The binder covers a patch of a NUDIX hydrolase from Streptomyces carpaticus where an exposed strand edge lies beside a short helical segment and neighboring loops. Leucine, valine and aromatic side chains give this surface a nonpolar character, with arginines and aspartates around them. The binder is a 65-residue miniprotein that meets it mainly with its first helix and first strand. Every complex described here is a computed model, and every binding outcome is a prediction rather than a measurement.

Target sequence: MRIEGLALFQREEDVLLLDRGSQAGAERRFDLPGAVALPGELAPAASRRGVREALGLEITPGGLLGVHATSTGETTHHTFIFDGGSLQRTFDLVLGDGVLGCLWVHRDNLRVLVPAQVEWRINVAADAGAPDAGPTRYLTS

Starting binder sequence: MSEKLLEFAIFAAKDIDENSEDNSSFKIEYIVNGKEYEIEFKKEKDGVYFIIKDDDKTIFFIRER

The predicted pose of the binder on its target:
């Protein structure tokens, strides 16, 4: 059993992804900030620690927005996505080891950067959060 | 200019070429070295190109083929 705690930061329709990997040979990947839970660590604590290690940011994880259960070979994974709250300033972030950068990506464009399962769980989590108070979403092209 | 920024744009352009329809346009805001850069990508039938902007000023342009 593997447990992962992630945090969703939103800016209007944009979500924050980490750009992780090695330029030298490891496969580059994009996903929400967070971490695989350590032994005895609960998912909210893993998300808080993952954000701190990757971005130098201390958060209090908000409500749980979604859970994604998958099986790969002999391992079952549970991915928990918490509301990260507001990200006030991006230029104060301190990127951790293995973090090449971070990026704001519009929800509609996730499919070009992340696998379908990752896009799906991010959009489920984004929809589960409270909508904007205003009624004005553009419904036209 | 950060080498990480250019390397991201080149890598992302390959993903866009593989995963998007012709005549698609994308905007990504990439954060590195305490700064946020706007990158605009355009998928065309014979390749992807991108423009990197800093404070509305184009600082790099390349066409990937």
């Amino acid at each position: 059993m593997r447990i992962e705690g992630l945090a969703l930061f939103q800016r209007e329709e944009d979500v924050l992804l980490l750009d992780r990997g090695s330029q030298a040979g490891a496969e580059r990947r994009f996903d929400l900030p967070g971490a695989v839970a350590l032994p005895g660590e609960l998912a909210p604590a893993a998300s808080r620690r993952g954000v701190r290690e990757a971005l130098g940011l201390e958060i209090t994880p908000g409500g749980l927005l979604g859970v994604h259960a998958t099986s790969t070979g002999e391992t079952t994974h549970h991915t928990f996505i918490f509301d990260g709250g507001s990200l006030q300033r991006t230029f104060d972030l301190v990127l951790g080891d293995g973090v090449l950068g971070c990026l704001w990506v519009h929800r509609d464009n996730l499919r070009v950067l992340v696998p379908a399962q990752v896009e799906w769980r991010i959009n489920v989590a984004a929809d589960a959060g409270a909508p904007d108070a205003g009624p004005t979403r553009y419904l036209t092209s | 200019m950060s080498e990480k920024l250019l390397e991201f744009a080149i890598f992302a352009a390959k993903d866009i070429d593989e995963n998007s329809e012709d005549n698609s346009s994308f905007k990504i805001e990439y954060i590195v070295n305490g700064k946020e850069y706007e990158i605009e990508f355009k998928k065309e039938k014979d390749g992807v190109y991108f423009i990197i902007k800093d404070d509305d000023k184009t600082i790099f342009f390349i066409r990937e083929r």

In the starting design, binder Glu29 and Ile31 pair through backbone hydrogen bonds with target Trp104 and Cys102, as neighboring strands do in a sheet. Between them, binder Tyr30 hydrogen-bonds to target Asp19. From the binder's helix, Phe8 rests against target Phe30 and Leu103, while Ile16 and Asn19 meet target Val112. Binder Glu29 and Glu36 both form salt bridges with target Arg11.

Each candidate is built from and compared with the current lead, the best design so far, beginning with this starting design.

## Candidate 1

Phe11Tyr, Asn19Lys and Glu29Asp together are predicted to strengthen binding. On the binder's helix, the ring at position 11 stays against target Phe30 and exchanges target Arg28 for Arg29. Binder Lys19 keeps the asparagine's contacts with target Val112 and adds a backbone hydrogen bond with target Arg111. On the strand, the shorter Asp29 preserves the salt bridge to target Arg11 and the pairing with Trp104, although it sits near the target's negatively charged Asp14.

No single change can be credited, and all three carry forward in the current lead.

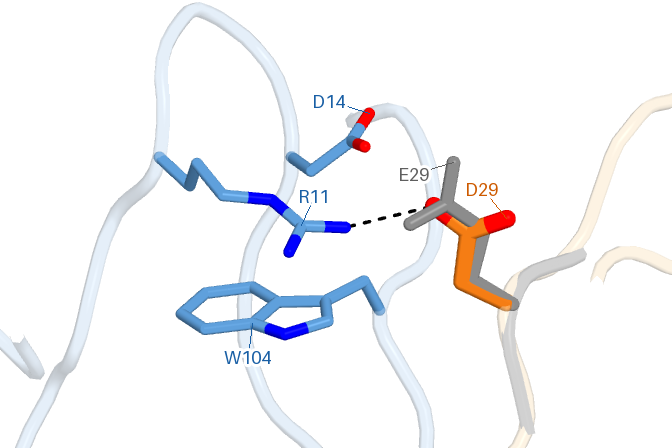
Glu29Asp is shown with the old side chain in gray, the new one in orange, and target Arg11, Asp14 and Trp104 in blue. Only one of the repeated predictions is pictured each time, with dashes for its possible hydrogen bonds; the text counts only contacts that most of the models share.

## Candidate 2

With Tyr11Arg, Phe26Arg and Tyr30Met, predicted binding is much weaker. Three binder rings disappear at once: Tyr11 from target Arg29 and Phe30, Phe26 from target Asn109 and Val112, and Tyr30 from target Asp19, Gly101 and Leu103. The variant cannot be placed reliably on the target, so its contacts are unknown. Lost aromatic packing is a plausible cause, but the effects cannot be separated.

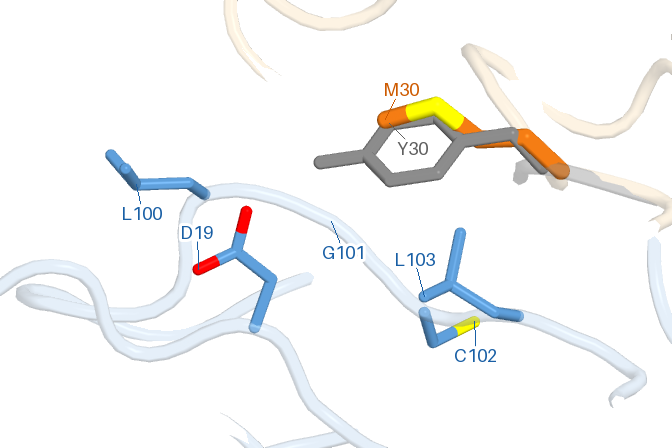
Tyr30Met is shown with target Asp19 and Leu100 through Leu103.

## Candidate 3

Asp55Asn leaves predicted binding essentially unchanged. This binder loop position makes no lasting contact with the target as either an acid or an amide, which probably explains why its charge matters little. The change is not kept.

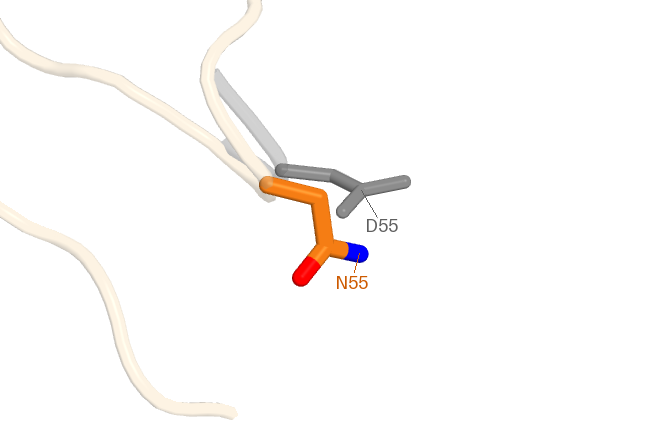
Asp55Asn is shown with no target residue near enough to draw.

## Candidate 4

Lys19Ile, on the binder's helix, is predicted to weaken binding. Isoleucine still lies against target Arg111 and Val112, but the hydrogen bonds that Lys19 makes with them are gone. Nonpolar contact alone seems a poor substitute where the target offers polar backbone groups. Lys19 stays.

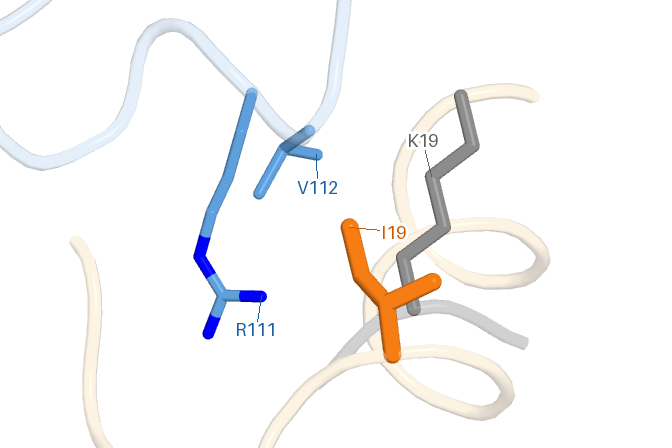
Lys19Ile appears beside target Arg111 and Val112.

## Candidate 5

Predicted binding is about the same after Glu7Asp. The shorter acid on the binder's helix keeps the salt bridge to target Arg29 and is no longer close to the negative charge of target Asp19. Any relief from repulsion brings no clear benefit, and the current lead retains Glu7.

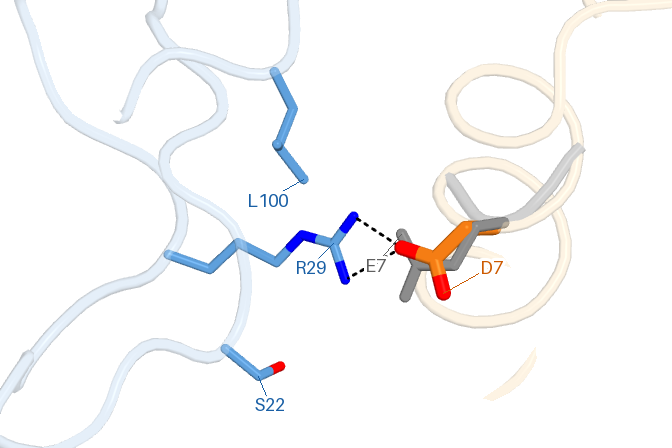
Glu7Asp is drawn with target Ser22, Arg29 and Leu100.

## Candidate 6

Tyr11Arg, now made alone, gives weaker predicted binding. The binder's tyrosine lies against target Arg29 and Phe30, whereas arginine loses that packing and brings a positive charge near Arg29. Both the missing ring and the repulsion probably contribute. Farther away, binder Glu36 loses its hydrogen bond to target Thr90. The tyrosine is retained.

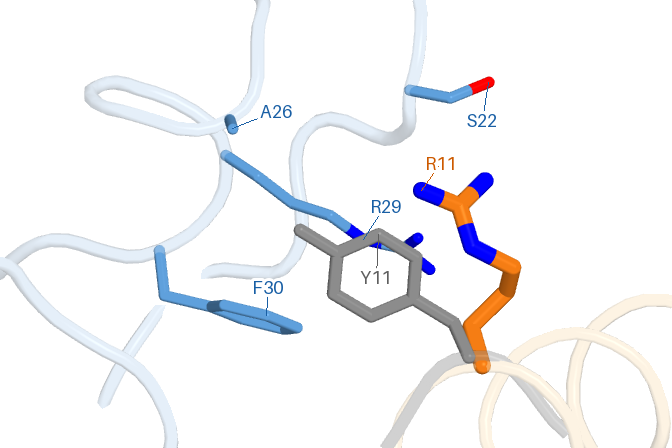
Tyr11Arg is shown among target Ser22, Ala26, Arg29 and Phe30.

## Candidate 7

The combination of Ala12Met, Tyr30Asn and Ile31Trp is predicted to weaken binding greatly. In the current lead, Ala12 only grazes target Leu113, Tyr30 hydrogen-bonds to target Asp19, and Ile31 fits against target Thr90 and Cys102. No trustworthy arrangement emerges for the variant. Enlarging two side chains while removing the tyrosine ring could spoil the fit of both helix and strand, though no one change can be blamed.

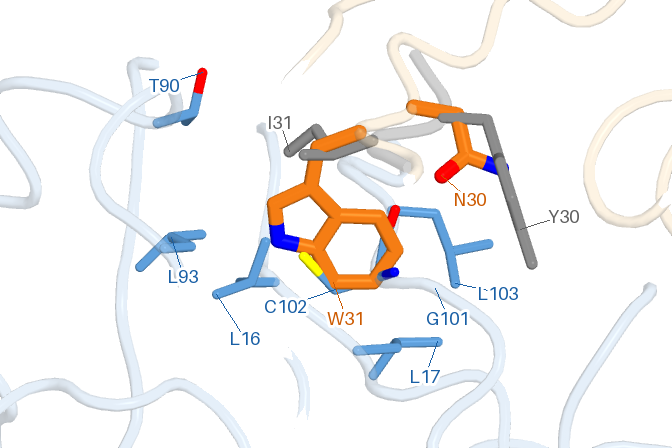
Ile31Trp and Tyr30Asn are overlaid on the earlier design's pose, near target residues including Leu16, Thr90, Cys102 and Leu103.

## Candidate 8

Phe26Val makes little difference to predicted binding. On the binder's first strand, phenylalanine reaches target Asn109 and Val112, while valine reaches only Asn109. A smaller nonpolar side chain, and one well suited to strands, appears sufficient. With no gain, Phe26 remains.

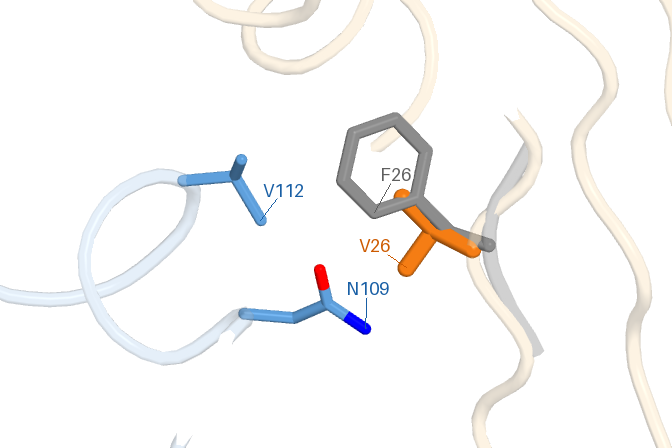
Phe26Val appears with target Asn109 and Val112.

## Candidate 9

Glu7Ala, Ile16Gly and Glu36Ile come together, and predicted binding is far weaker. The binder loses the salt bridge from Glu7 to target Arg29, along with Glu36's salt bridge to target Arg11 and hydrogen bond to Thr90. Gly16 scarcely reaches target Val112, which isoleucine covers, and binder Lys19 loses its backbone hydrogen bond with target Arg111. Glycine may also loosen the helix. Any of these effects could contribute, and none of the changes is kept.

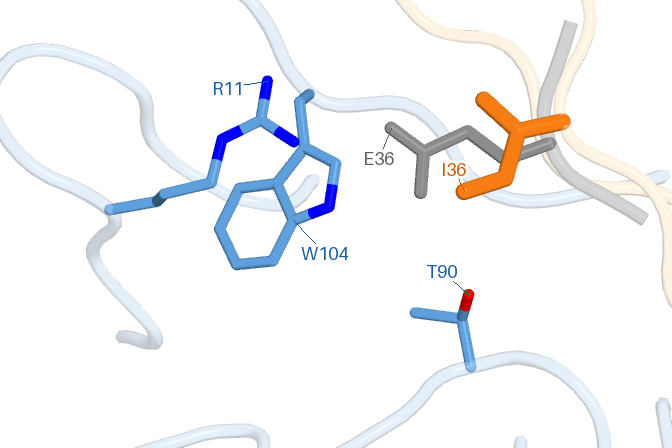
Glu36Ile is shown with target Arg11, Thr90 and Trp104.

## Candidate 10

Ala12Arg is predicted to weaken binding sharply. Where alanine only brushes target Leu113, arginine contacts target Phe30 and Leu113 and hydrogen-bonds to the backbone of Val112. Its neighbors on the binder's helix lose out, however: Tyr11 leaves target Phe30, and Lys19 gives up its backbone hydrogen bond with target Arg111 and its packing against Val112. The long side chain seems to gain its contacts by disturbing a better arrangement, so Ala12 stays.

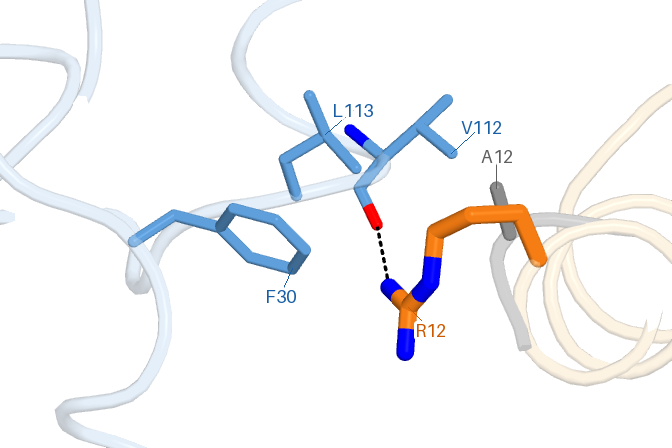
Ala12Arg is drawn beside target Phe30, Val112 and Leu113.

## Candidate 11

With Phe8Met, Tyr11His and Val32Met, predicted binding holds roughly level. Binder Met8 keeps contact with target Phe30 but trades Leu103 for Arg29. Binder His11, still a flat ring, meets target Arg29 and Phe30 as tyrosine does, and position 32 remains at the fringe of target Leu100.

Elsewhere, binder Ile28 loses contact with target Leu103, and binder Glu36 loses its hydrogen bond to target Thr90. The contacts do not explain why these losses cost so little. The set is not adopted.

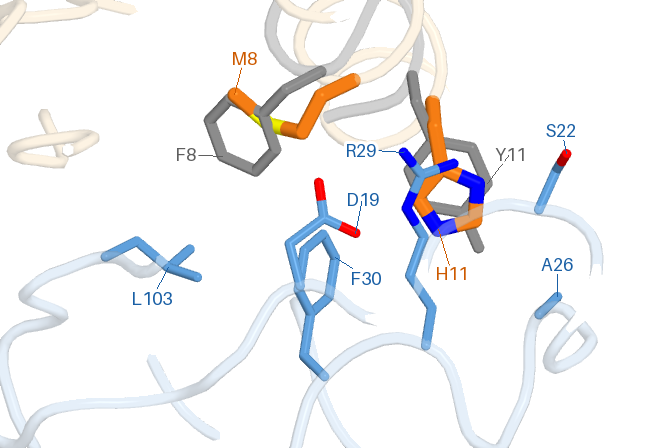
Phe8Met and Tyr11His are shown with target residues including Arg29, Phe30 and Leu103.

## Candidate 12

Predicted binding is weaker with Phe26Asn. The binder's asparagine loses target Val112 and makes only glancing contact with Asn109. Valine also loses Val112 without a clear penalty, so the likelier explanation is poorer packing against Asn109, perhaps together with asparagine's lower preference for strands. Phe26 is retained.

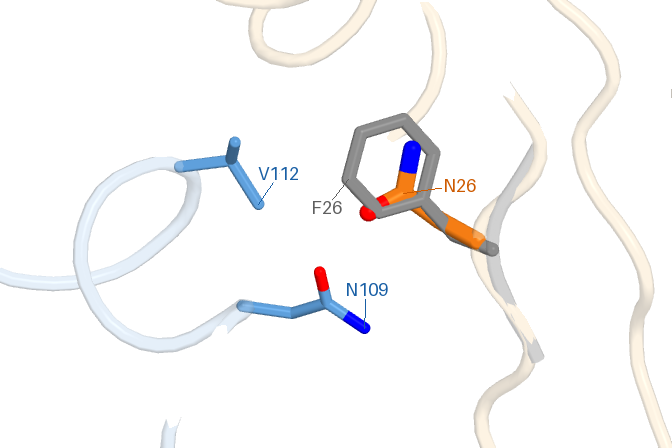
Phe26Asn appears beside target Asn109 and Val112.

## Candidate 13

Asp15Trp has no appreciable effect on predicted binding. The aspartate on the binder's helix skims target Val112 and Leu113, and tryptophan, despite its size, only skims target Ala26 and Val112. Binder Lys19 gains a hydrogen bond to the backbone of target Arg111, with no evident payoff. Extra bulk apparently offers little without a close fit, and the change is dropped.

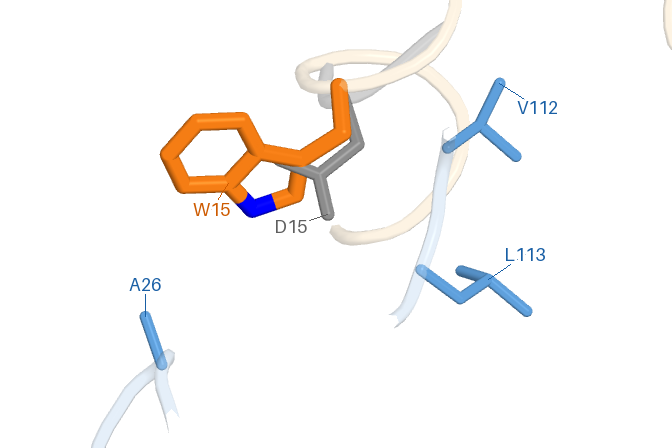
Asp15Trp is drawn with target Ala26, Val112 and Leu113.

## Candidate 14

Phe8Tyr is predicted to weaken binding severely. Either ring on the binder's helix sits against target Phe30 and Leu103, so the contacts alone do not account for the result. One possibility is that the added hydroxyl enters a snug nonpolar space, shedding water without finding a hydrogen-bond partner. The current lead keeps Phe8.

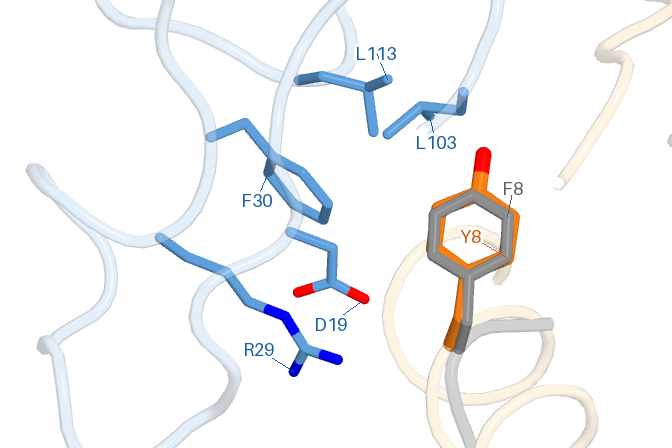
Phe8Tyr is shown among target Asp19, Arg29, Phe30, Leu103 and Leu113.

## Candidate 15

After Tyr30His, predicted binding is much weaker. The tyrosine on the binder's strand lies over target Gly101 and Leu103 and hydrogen-bonds to target Asp19. With histidine, the modeled complex is too uncertain to assign contacts. Its shorter, more polar side chain probably cannot supply the same reach and packing. This single change shows that position 30 is sensitive in its own right, and Tyr30 stays.

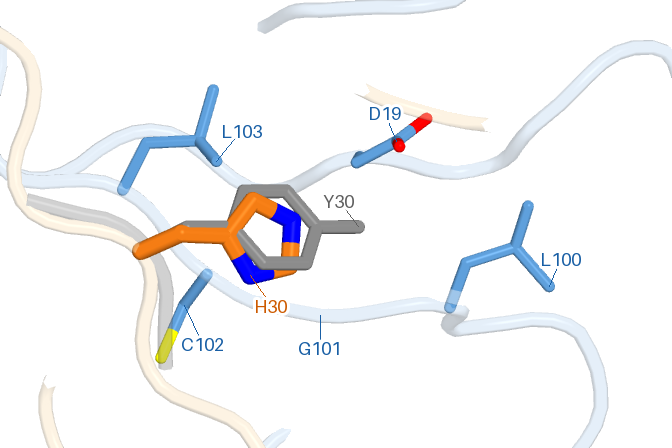
Tyr30His appears with target Asp19 and Leu100 through Leu103.

## Candidate 16

Lys4Asn, near the start of the binder's helix, is predicted to strengthen binding. Lysine simply rests against target Leu100, while asparagine keeps that contact and adds a hydrogen bond to the leucine's backbone. The short amide seems well placed to satisfy an exposed backbone group. Asn4 becomes part of the current lead.

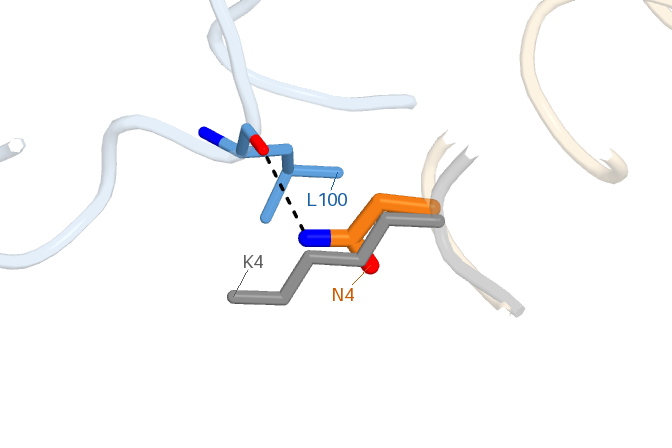
Lys4Asn is shown beside target Leu100.

## Candidate 17

With Asp15Gln, predicted binding is stronger. Glutamine settles against target Val112, which aspartate only brushes, and binder Phe8 gains contact with target Leu113. Removing the charge is unlikely to be the whole explanation, since tryptophan does that without benefit. A flexible, neutral side chain of this length may simply fit better. Gln15 carries forward.

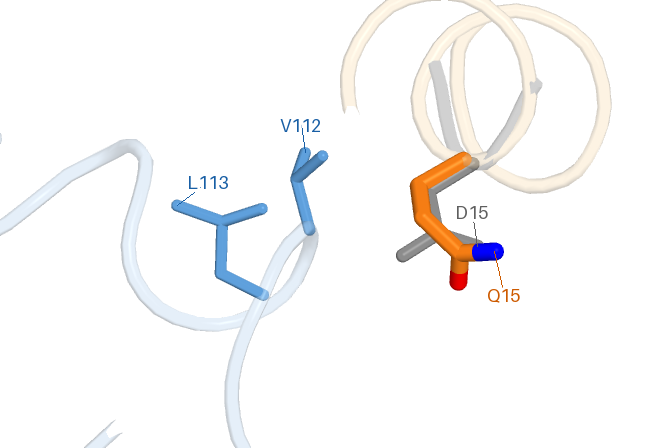
Asp15Gln is drawn with target Val112 and Leu113.

## Candidate 18

Tyr11Asn is predicted to weaken binding. The binder's asparagine contacts target Arg28 in place of Arg29 and Phe30. Binder Glu7 also loses its salt bridge to target Arg29, though it is no longer near target Asp19, and binder Phe8 loses target Leu113. Together with the arginine result, this suggests that a ring at position 11 helps seat the helix against the target's loop. Tyr11 remains.

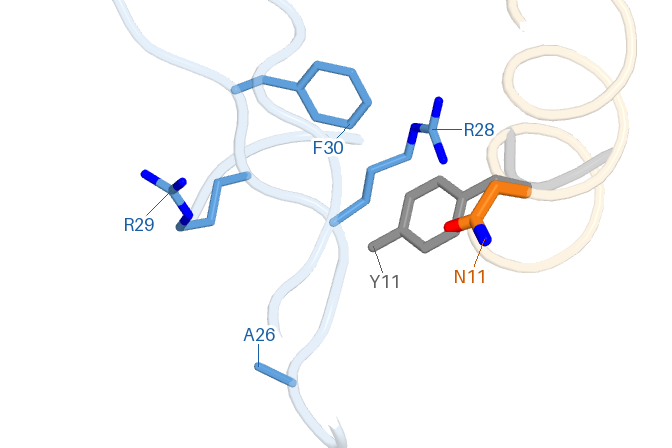
Tyr11Asn appears among target Ala26, Arg28, Arg29 and Phe30.

## Candidate 19

Phe26Val, now made alongside Asn4 and Gln15, leaves predicted binding about where it is. As before, the binder's valine keeps target Asn109 and gives up Val112, supporting the view that the full ring is dispensable here. The current lead is unchanged.

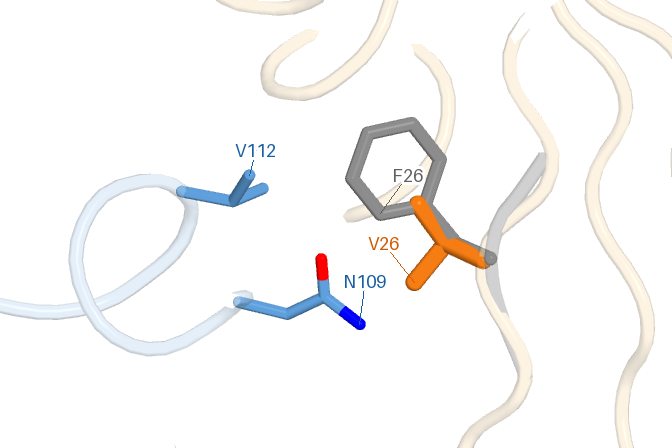
Phe26Val is shown next to target Asn109 and Val112.

## The resulting design

Candidate 17 is the best design overall. It carries Lys4Asn, Phe11Tyr, Asp15Gln, Asn19Lys and Glu29Asp. Its predicted binding is much stronger than that of the starting design, and its interface is modeled with confidence.

Final binder sequence: MSENLLEFAIYAAKQIDEKSEDNSSFKIDYIVNGKEYEIEFKKEKDGVYFIIKDDDKTIFFIRER

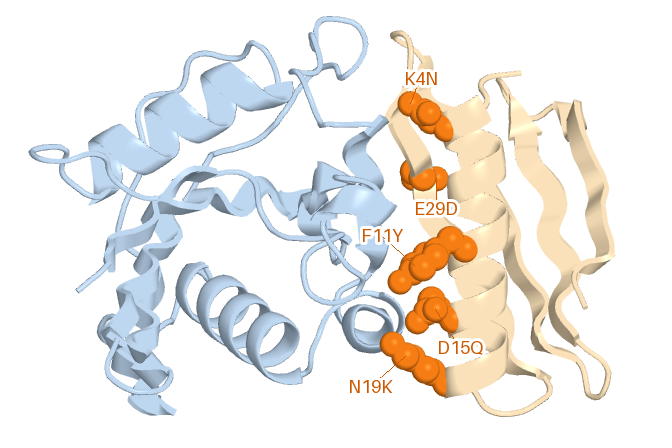
The whole final complex shows the target in pale blue and the binder in pale orange, with side chains that differ from the start as orange spheres.

## What this target wants from a binder

The predictions favor a binder strand that pairs with target Cys102 and Trp104 through positions 31 and 29, with Tyr30 between them reaching target Asp19. The best design also keeps acids at binder positions 29 and 36 facing target Arg11, and one at position 7 facing target Arg29, although the value of each charge is not isolated. At binder position 26, nonpolar phenylalanine and valine both serve.

On the binder's helix, the predictions favor Phe8 against target Phe30, Leu103 and Leu113, a ring at position 11, and a small residue at 12. Binder Gln15 and Ile16 cover target Val112, while Asn4 and Lys19 supply hydrogen bonds to the target's backbone at either end of this stretch.

The binder changes that the predictions disfavor most clearly are a hydroxyl on the ring at position 8, a long arginine at 12, and histidine in place of Tyr30. They also argue against arginine or asparagine at 11, asparagine at 26, and giving up the hydrogen bonds at 19 for nonpolar contact alone.